# Mutating a minibinder against S-adenosylmethionine decarboxylase

The target is bacterial S-adenosylmethionine decarboxylase.

Target sequence: MKIHDQYIDLAPTIIRKRLVIEGISSETFTKESMNKYMIELSKLMNMTIVSEPSFNFDIKYGLSSYMCWKESGMHIYTWEKNNDRPNFFSIDIYTCKDFDVSNIIKFTSNSFSIEELTWKY

Starting binder sequence: QTMAERLKGRKLRLQSGGQPVVNLLFEDLGDGNLRVTITFKPYDPDEELTDESFDPDAPGREVIVLESPDSEAEALFDEAMDIALDFLESLQ

Co-folded model of the target and the binder:
Amino acid sequence: MKIHDQYIDLAPTIIRKRLVIEGISSETFTKESMNKYMIELSKLMNMTIVSEPSFNFDIKYGLSSYMCWKESGMHIYTWEKNNDRPNFFSIDIYTCKDFDVSNIIKFTSNSFSIEELTWKY
Amino acid sequence: QTMAERLKGRKLRLQSGGQPVVNLLFEDLGDGNLRVTITFKPYDPDEELTDESFDPDAPGREVIVLESPDSEAEALFDEAMDIALDFLESLQ
């Protein structure tokens, strides 16, 4: 068994792209607004939808969603505003297909009522 | 609510993983026009960023100003975002 103590690319010929997007919105997220965002993002990224978005609502933690693509998938977690935090979201995208980060960020910035956006890939 | 109404007064802060920050400020000019001010702040890991860090009158800032009629607000937003994202990519 080989265990590495730092990241190395064990399979350089396999495309693995990740994008984390996080932001603050002035509005609470809804199943309808998240579903619309996820479907439209899938089309923008030319992803093949395998299943409709799955949603979970927890009264303490808020609305979350997962969507599967043939090429991988995405998760969205949201936290509703309270005295200690804003309306916050975190989006994870993982896929074996190339994508245009700028187009995704521009689309996301125009979605919801976003006040701050940060991303990492 | 129109795109122009959603934008007027909006501030949007864009950051790519500790990269330089870009601030977009949308303002109502009156008489059916709006402005976006795009302020670029060079990255300094030792500095805490505040809204005052993006004062366009402060030294060392790059500033781009665009104006349009309210009826063209979607195009204005798209152009401002393209400028901001092109800047952030150019620093990588």

All structures and effects on binding described here are computed, not measured.

## R13N, F77Y and L85S

The mutant combining R13N, F77Y and L85S is predicted to bind far worse than the starting design. Originally, binder R13 in the first strand pairs its backbone with target E115 and L117. On the binder's second helix, F77 rests against target S109 and N110, and L85 against S102, I105, K106 and W119. The mutant cannot be placed reliably. Small, polar serine probably sacrifices leucine's packing, but any of the mutations could contribute.

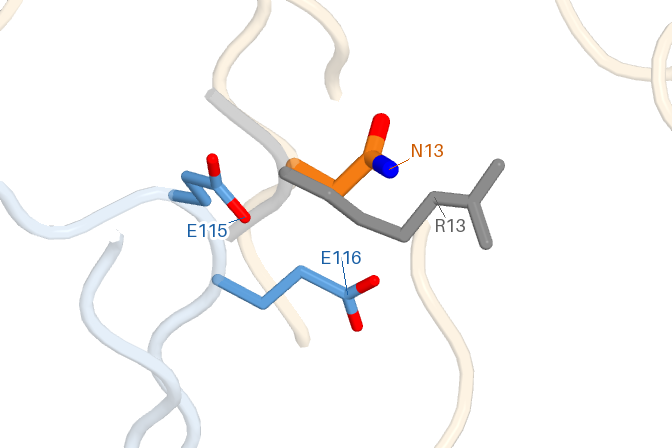
R13N overlaid on the earlier pose near target E115 and E116, with the old side chain gray, the new one orange and target residues blue. Here and below, any dashes link polar atoms that lie close in one sampled model; some don't hold up in repeat predictions, and the text doesn't count them.

## L12E

With L12E, the binder is predicted to bind worse. Its first-strand L12 lies against target I114, whereas the glutamate version has no dependable pose. A charged group is probably a poor partner for that nonpolar side chain.

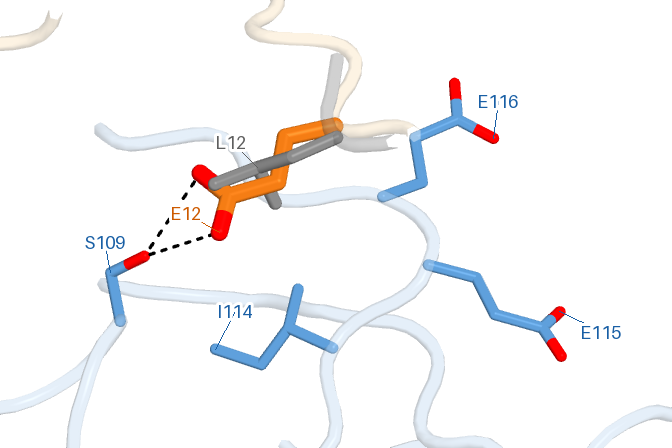
L12E beside target S109, I114, E115 and E116.

## R13Y

R13Y is also predicted to bind worse. The binder's arginine hydrogen-bonds to target E115 and L117 through its backbone, which tyrosine could in principle do too. These contacts do not explain the loss, and the mutant's placement is uncertain.

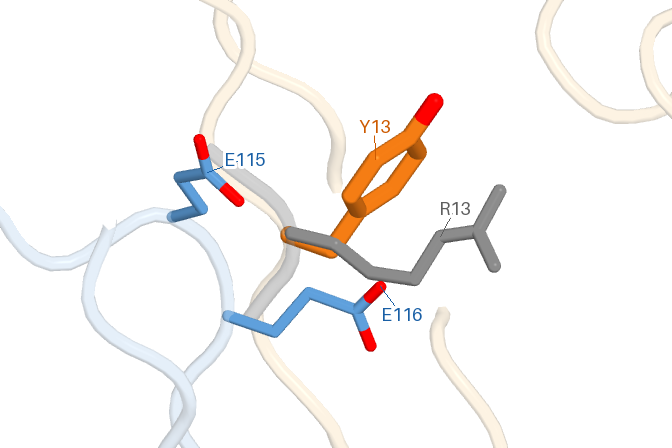
R13Y overlaid on the earlier pose near target E115 and E116.

## D78N, L85E and E89D

Together, D78N, L85E and E89D make predicted binding far worse. All lie on the binder's second helix, where D78 forms a salt bridge with target K106 and E89 has no lasting contact. No convincing complex emerges. Asparagine removes the bridging charge, and glutamate brings a charge to leucine's spot beside target I105 and W119; either could be costly.

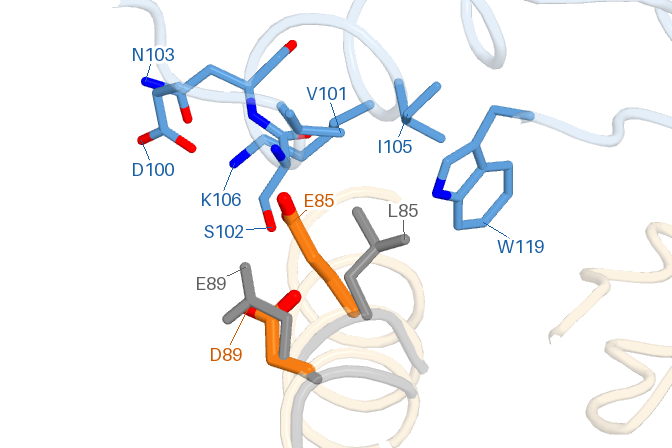
L85E and E89D overlaid on the earlier pose near target S102, I105, K106 and W119.

## M3L, R61F and L88F

The mutant carrying M3L, R61F and L88F is predicted to bind about as well as the start, and is not kept. On the binder's first helix, M3 rests on target N110, which leucine only grazes. Binder loop position 61 makes no steady contact either way, and position 88 on the second helix meets target W119 as leucine or phenylalanine.

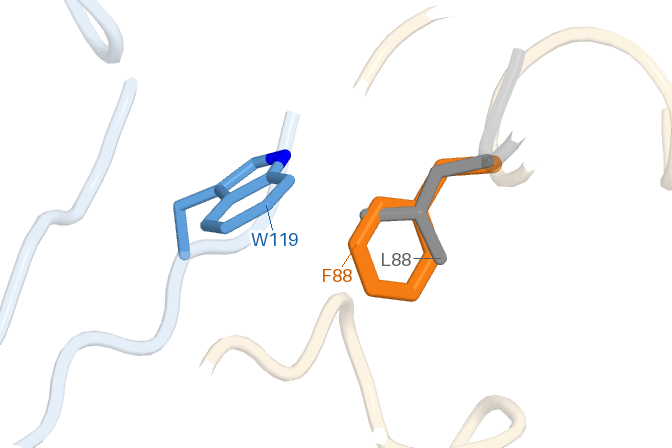
L88F beside target W119.

## L85K

L85K alone is predicted to bind far worse, and yields no reliable pose. This isolates binder position 85 as sensitive. Lysine's charge probably suits the nonpolar surface of target I105 and W119 poorly, and target K106 may repel it.

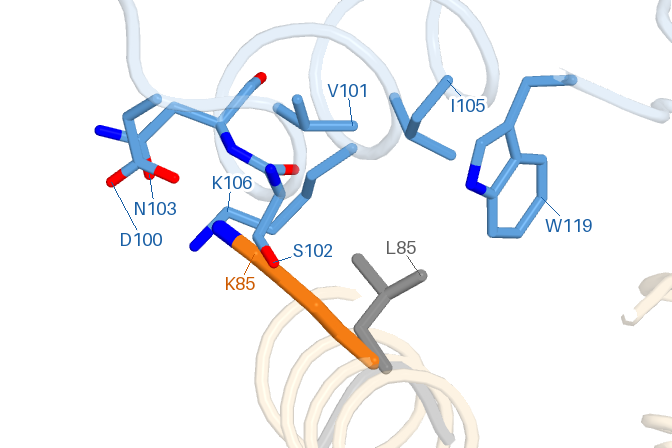
L85K overlaid on the earlier pose near target S102, I105, K106 and W119.

## A75E

A75E leaves predicted binding essentially unchanged and is not retained. Neither side chain at this position on the binder's second helix keeps contact with the target, which may be why a new charge is tolerated.

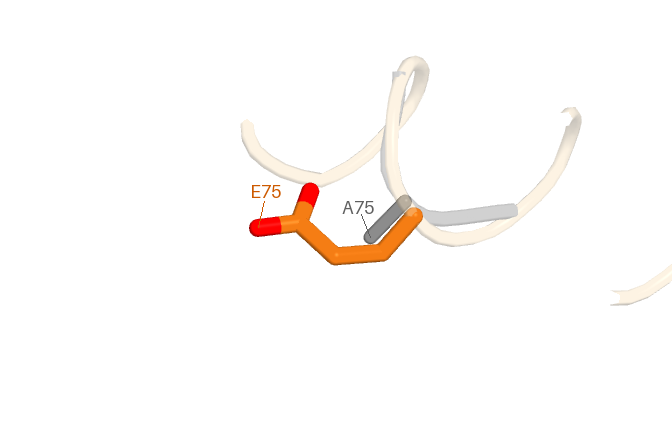
A75E, with no target residue near enough to draw.

## K11R, R13Y and L14V

With K11R, R13Y and L14V in its first strand, the binder is predicted to bind far worse. Beforehand, K11 brushes target E115, R13 pairs with the target strand, and L14 leans on target W119; afterward, the pose is unresolved. R13Y alone does less harm, suggesting an added cost, perhaps because the shorter valine reaches W119 poorly.

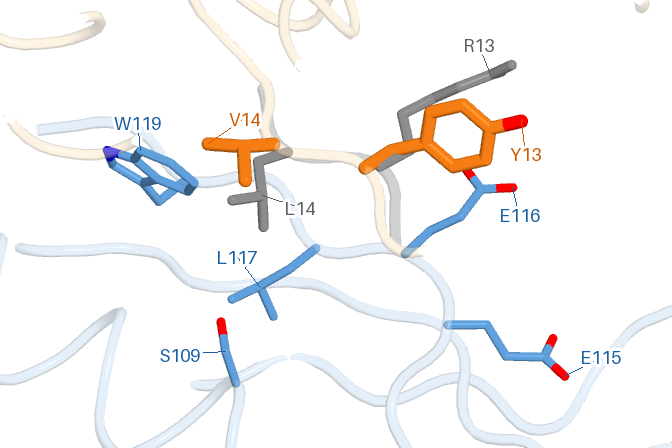
R13Y and L14V overlaid on the earlier pose near target E115, L117 and W119.

## L12K, F77T and D82Y

Predicted binding is far worse for L12K, F77T and D82Y, with no trustworthy pose. Lysine puts a charge where binder L12 meets target I114, threonine shrinks the side chain covering target S109 and N110, and tyrosine cannot reproduce binder D82's salt bridge to target K106. Their costs cannot be separated.

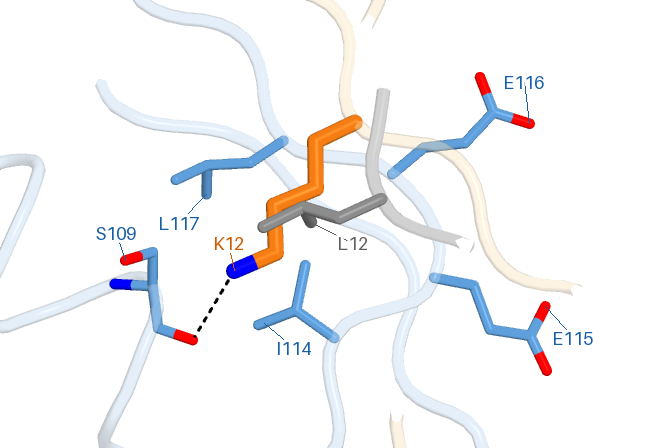
L12K near target S109, I114, E115 and L117.

## L85Y

The L85Y mutant is predicted to bind far better and becomes the best design so far. Where leucine touches target S102, I105, K106 and W119, tyrosine touches V101, S102 and W119. Binder E89 gains hydrogen bonds to target W119 and Y121 and packs against Y121, although binder D78 loses its salt bridge to target K106. The broad, uncharged ring plausibly fits better between the target's helix and strand.

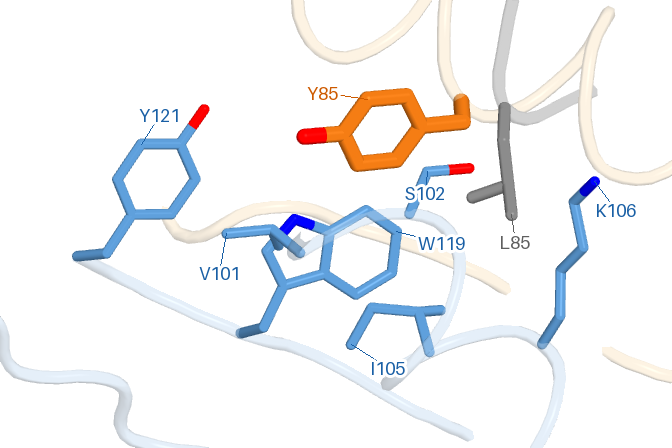
L85Y among target V101, S102, I105, K106, W119 and Y121.

## S16H

Added to the L85Y design, S16H is predicted to bind far worse. Binder S16, at the end of the first strand, sits against target W119. The larger histidine may crowd this spot, though the mutant's pose is too uncertain to tell.

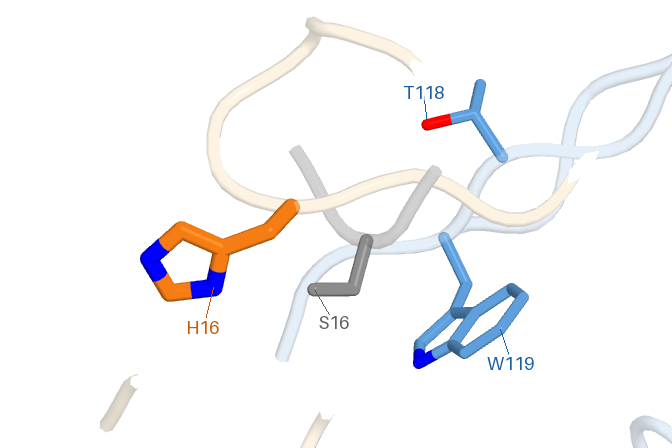
S16H overlaid on the earlier pose near target T118 and W119.

## Q15M, S16H and Y85L

The combination of Q15M, S16H and Y85L is predicted to bind worse than the best design so far. In the binder's first strand, M15 keeps glutamine's backbone bonds to target L117, T118 and W119 and adds packing against T118, while H16 touches target W119 and Y121. Binder L85 trades target V101 for I105. Binder E89 loses its bond to target W119, although D78 regains its salt bridge and R6 bonds to target N110. Giving up tyrosine is a likely cause, given its earlier benefit.

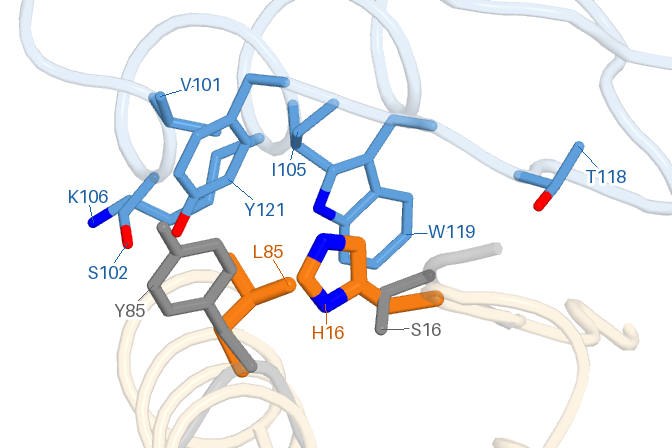
Y85L and S16H near target V101, S102, I105, W119 and Y121.

## Q15M, G60D and L88F

With Q15M, G60D and L88F, the binder is predicted to bind better, so all three join L85Y. Binder M15 lies against target E116 and keeps backbone bonds to L117 and T118, but not W119. Binder F88 meets target W119 as leucine did, and loop position 60 still has no steady contact.

Elsewhere, binder D78 recovers its salt bridge to target K106, Y85 reaches target I105, and S16 leaves target W119. No single mutation can be credited.

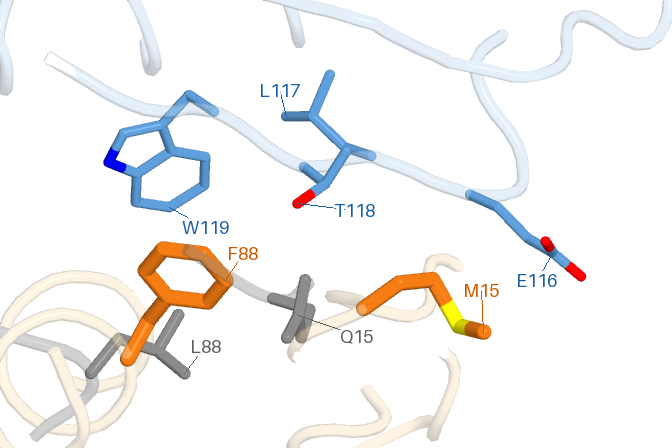
Q15M and L88F beside target E116, L117, T118 and W119.

## R10K

R10K is predicted to bind far worse. Like arginine, lysine at this first-strand position hydrogen-bonds to the backbone of target S109 and I114, but the pose shifts. Binder K11 now pairs with target L117, while binder L12 loses target I114 and E115, and binder M3 moves from target N110 to K106. Arginine's longer, forked side chain may be needed to keep the strands aligned.

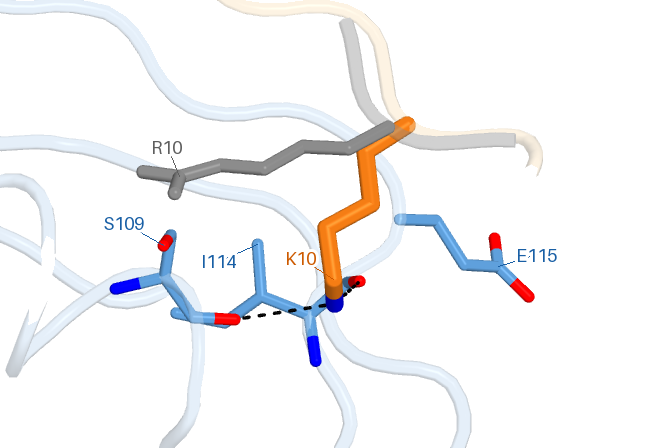
R10K near target S109, I114 and E115, with the old binder overlaid on the new pose.

## S16H

In the design carrying Q15M, G60D, L85Y and L88F, S16H is predicted to bind better and is kept. Neither serine nor histidine steadily touches the target here, though binder Q92 gains a hydrogen bond to the backbone of target W119. Direct contacts do not explain the gain. The same mutation hurts when S16 lies against target W119, so the intervening mutations may have made room for it.

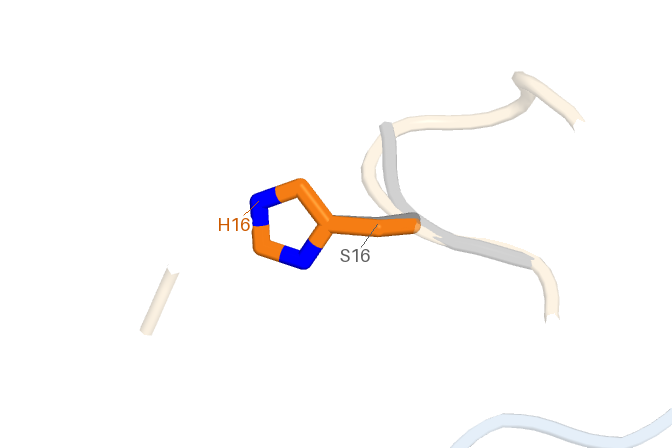
S16H, with no target residue near enough to draw.

## Y85H

Y85H makes predicted binding far worse. The binder's tyrosine spans target V101, S102, I105 and W119. Histidine retains only V101 of these, turning to pack against and hydrogen-bond with target Y121. A smaller, more polar ring apparently covers this patch poorly, consistent with a preference for large, mostly nonpolar side chains.

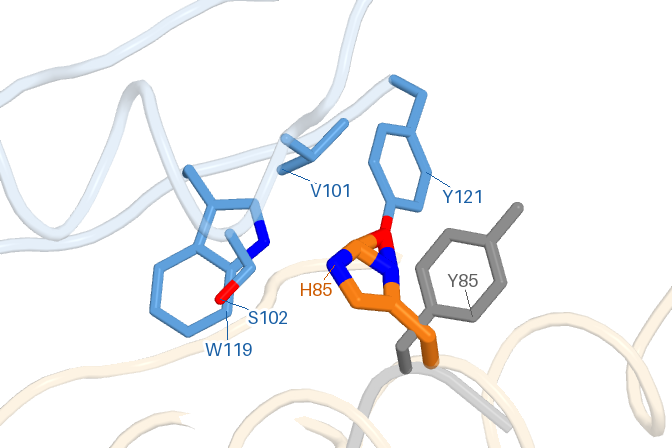
Y85H near target V101, S102, W119 and Y121, with the old binder overlaid on the new pose.

## K11W, F88M and E89R

The mutant with K11W, F88M and E89R is predicted to bind far worse and cannot be positioned with confidence. Binder K11 only skims target I114 and E115, but F88 rests on target W119, and E89 bonds to target W119 and Y121. Reversing the charge at 89 may break those bonds, though the other mutations could also matter.

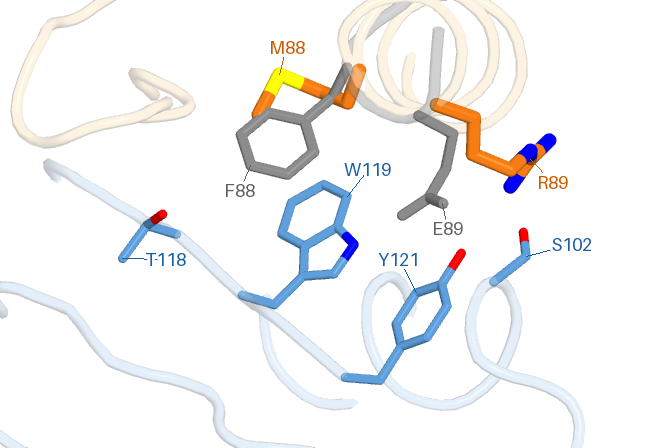
E89R and F88M overlaid on the earlier pose near target S102, T118, W119 and Y121.

## R10L

With R10L, the binder is predicted to bind far worse. Leucine touches target I114, but its side chain cannot make arginine's hydrogen bonds to the backbone of target S109 and I114. The pose moves: binder K11 pairs with target L117, R13 loses its pairing with target E115, and L12 leaves target I114. As with lysine, this suggests that arginine anchors the strand alignment.

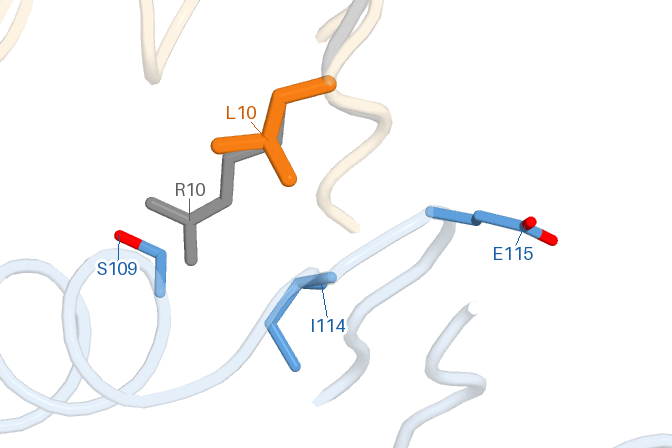
R10L near target S109, I114 and E115, with the old binder overlaid on the new pose.

## The final design

The best design overall carries Q15M, S16H, G60D, L85Y and L88F. It is predicted to bind far better than the start, with a confidently modelled interface.

Final sequence: QTMAERLKGRKLRLMHGGQPVVNLLFEDLGDGNLRVTITFKPYDPDEELTDESFDPDAPDREVIVLESPDSEAEALFDEAMDIAYDFFESLQ

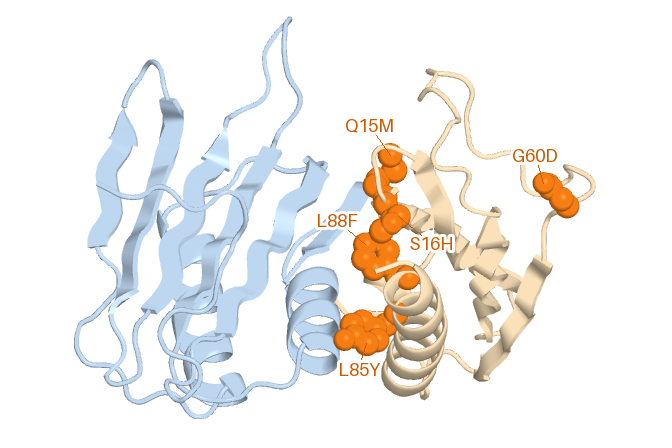
The final complex, with the target pale blue, the binder pale orange and side chains that differ from the start as orange spheres.

## What this target wants from a binder

The predictions favor a binder strand that pairs with target E115 and L117 through the backbone of positions 13 and 15. Along it, they favor arginine at 10 to bond to the target backbone, arginine retained at 13, and leucines at 12 and 14 against target I114 and W119.

On the binder's second helix, they favor tyrosine at 85 to cover target V101, S102, I105 and W119. Less directly, they support acidic residues at 78 and 82 for target K106, phenylalanine at 77 over target S109 and N110, a bulky nonpolar residue at 88 on target W119, and glutamate at 89 for target W119 and Y121.

They disfavor replacing binder R10, even with lysine, placing a charge at 12 or 85, and putting a smaller polar residue at 85. Histidine at 16 is favored only in the setting where that position lies clear of target W119.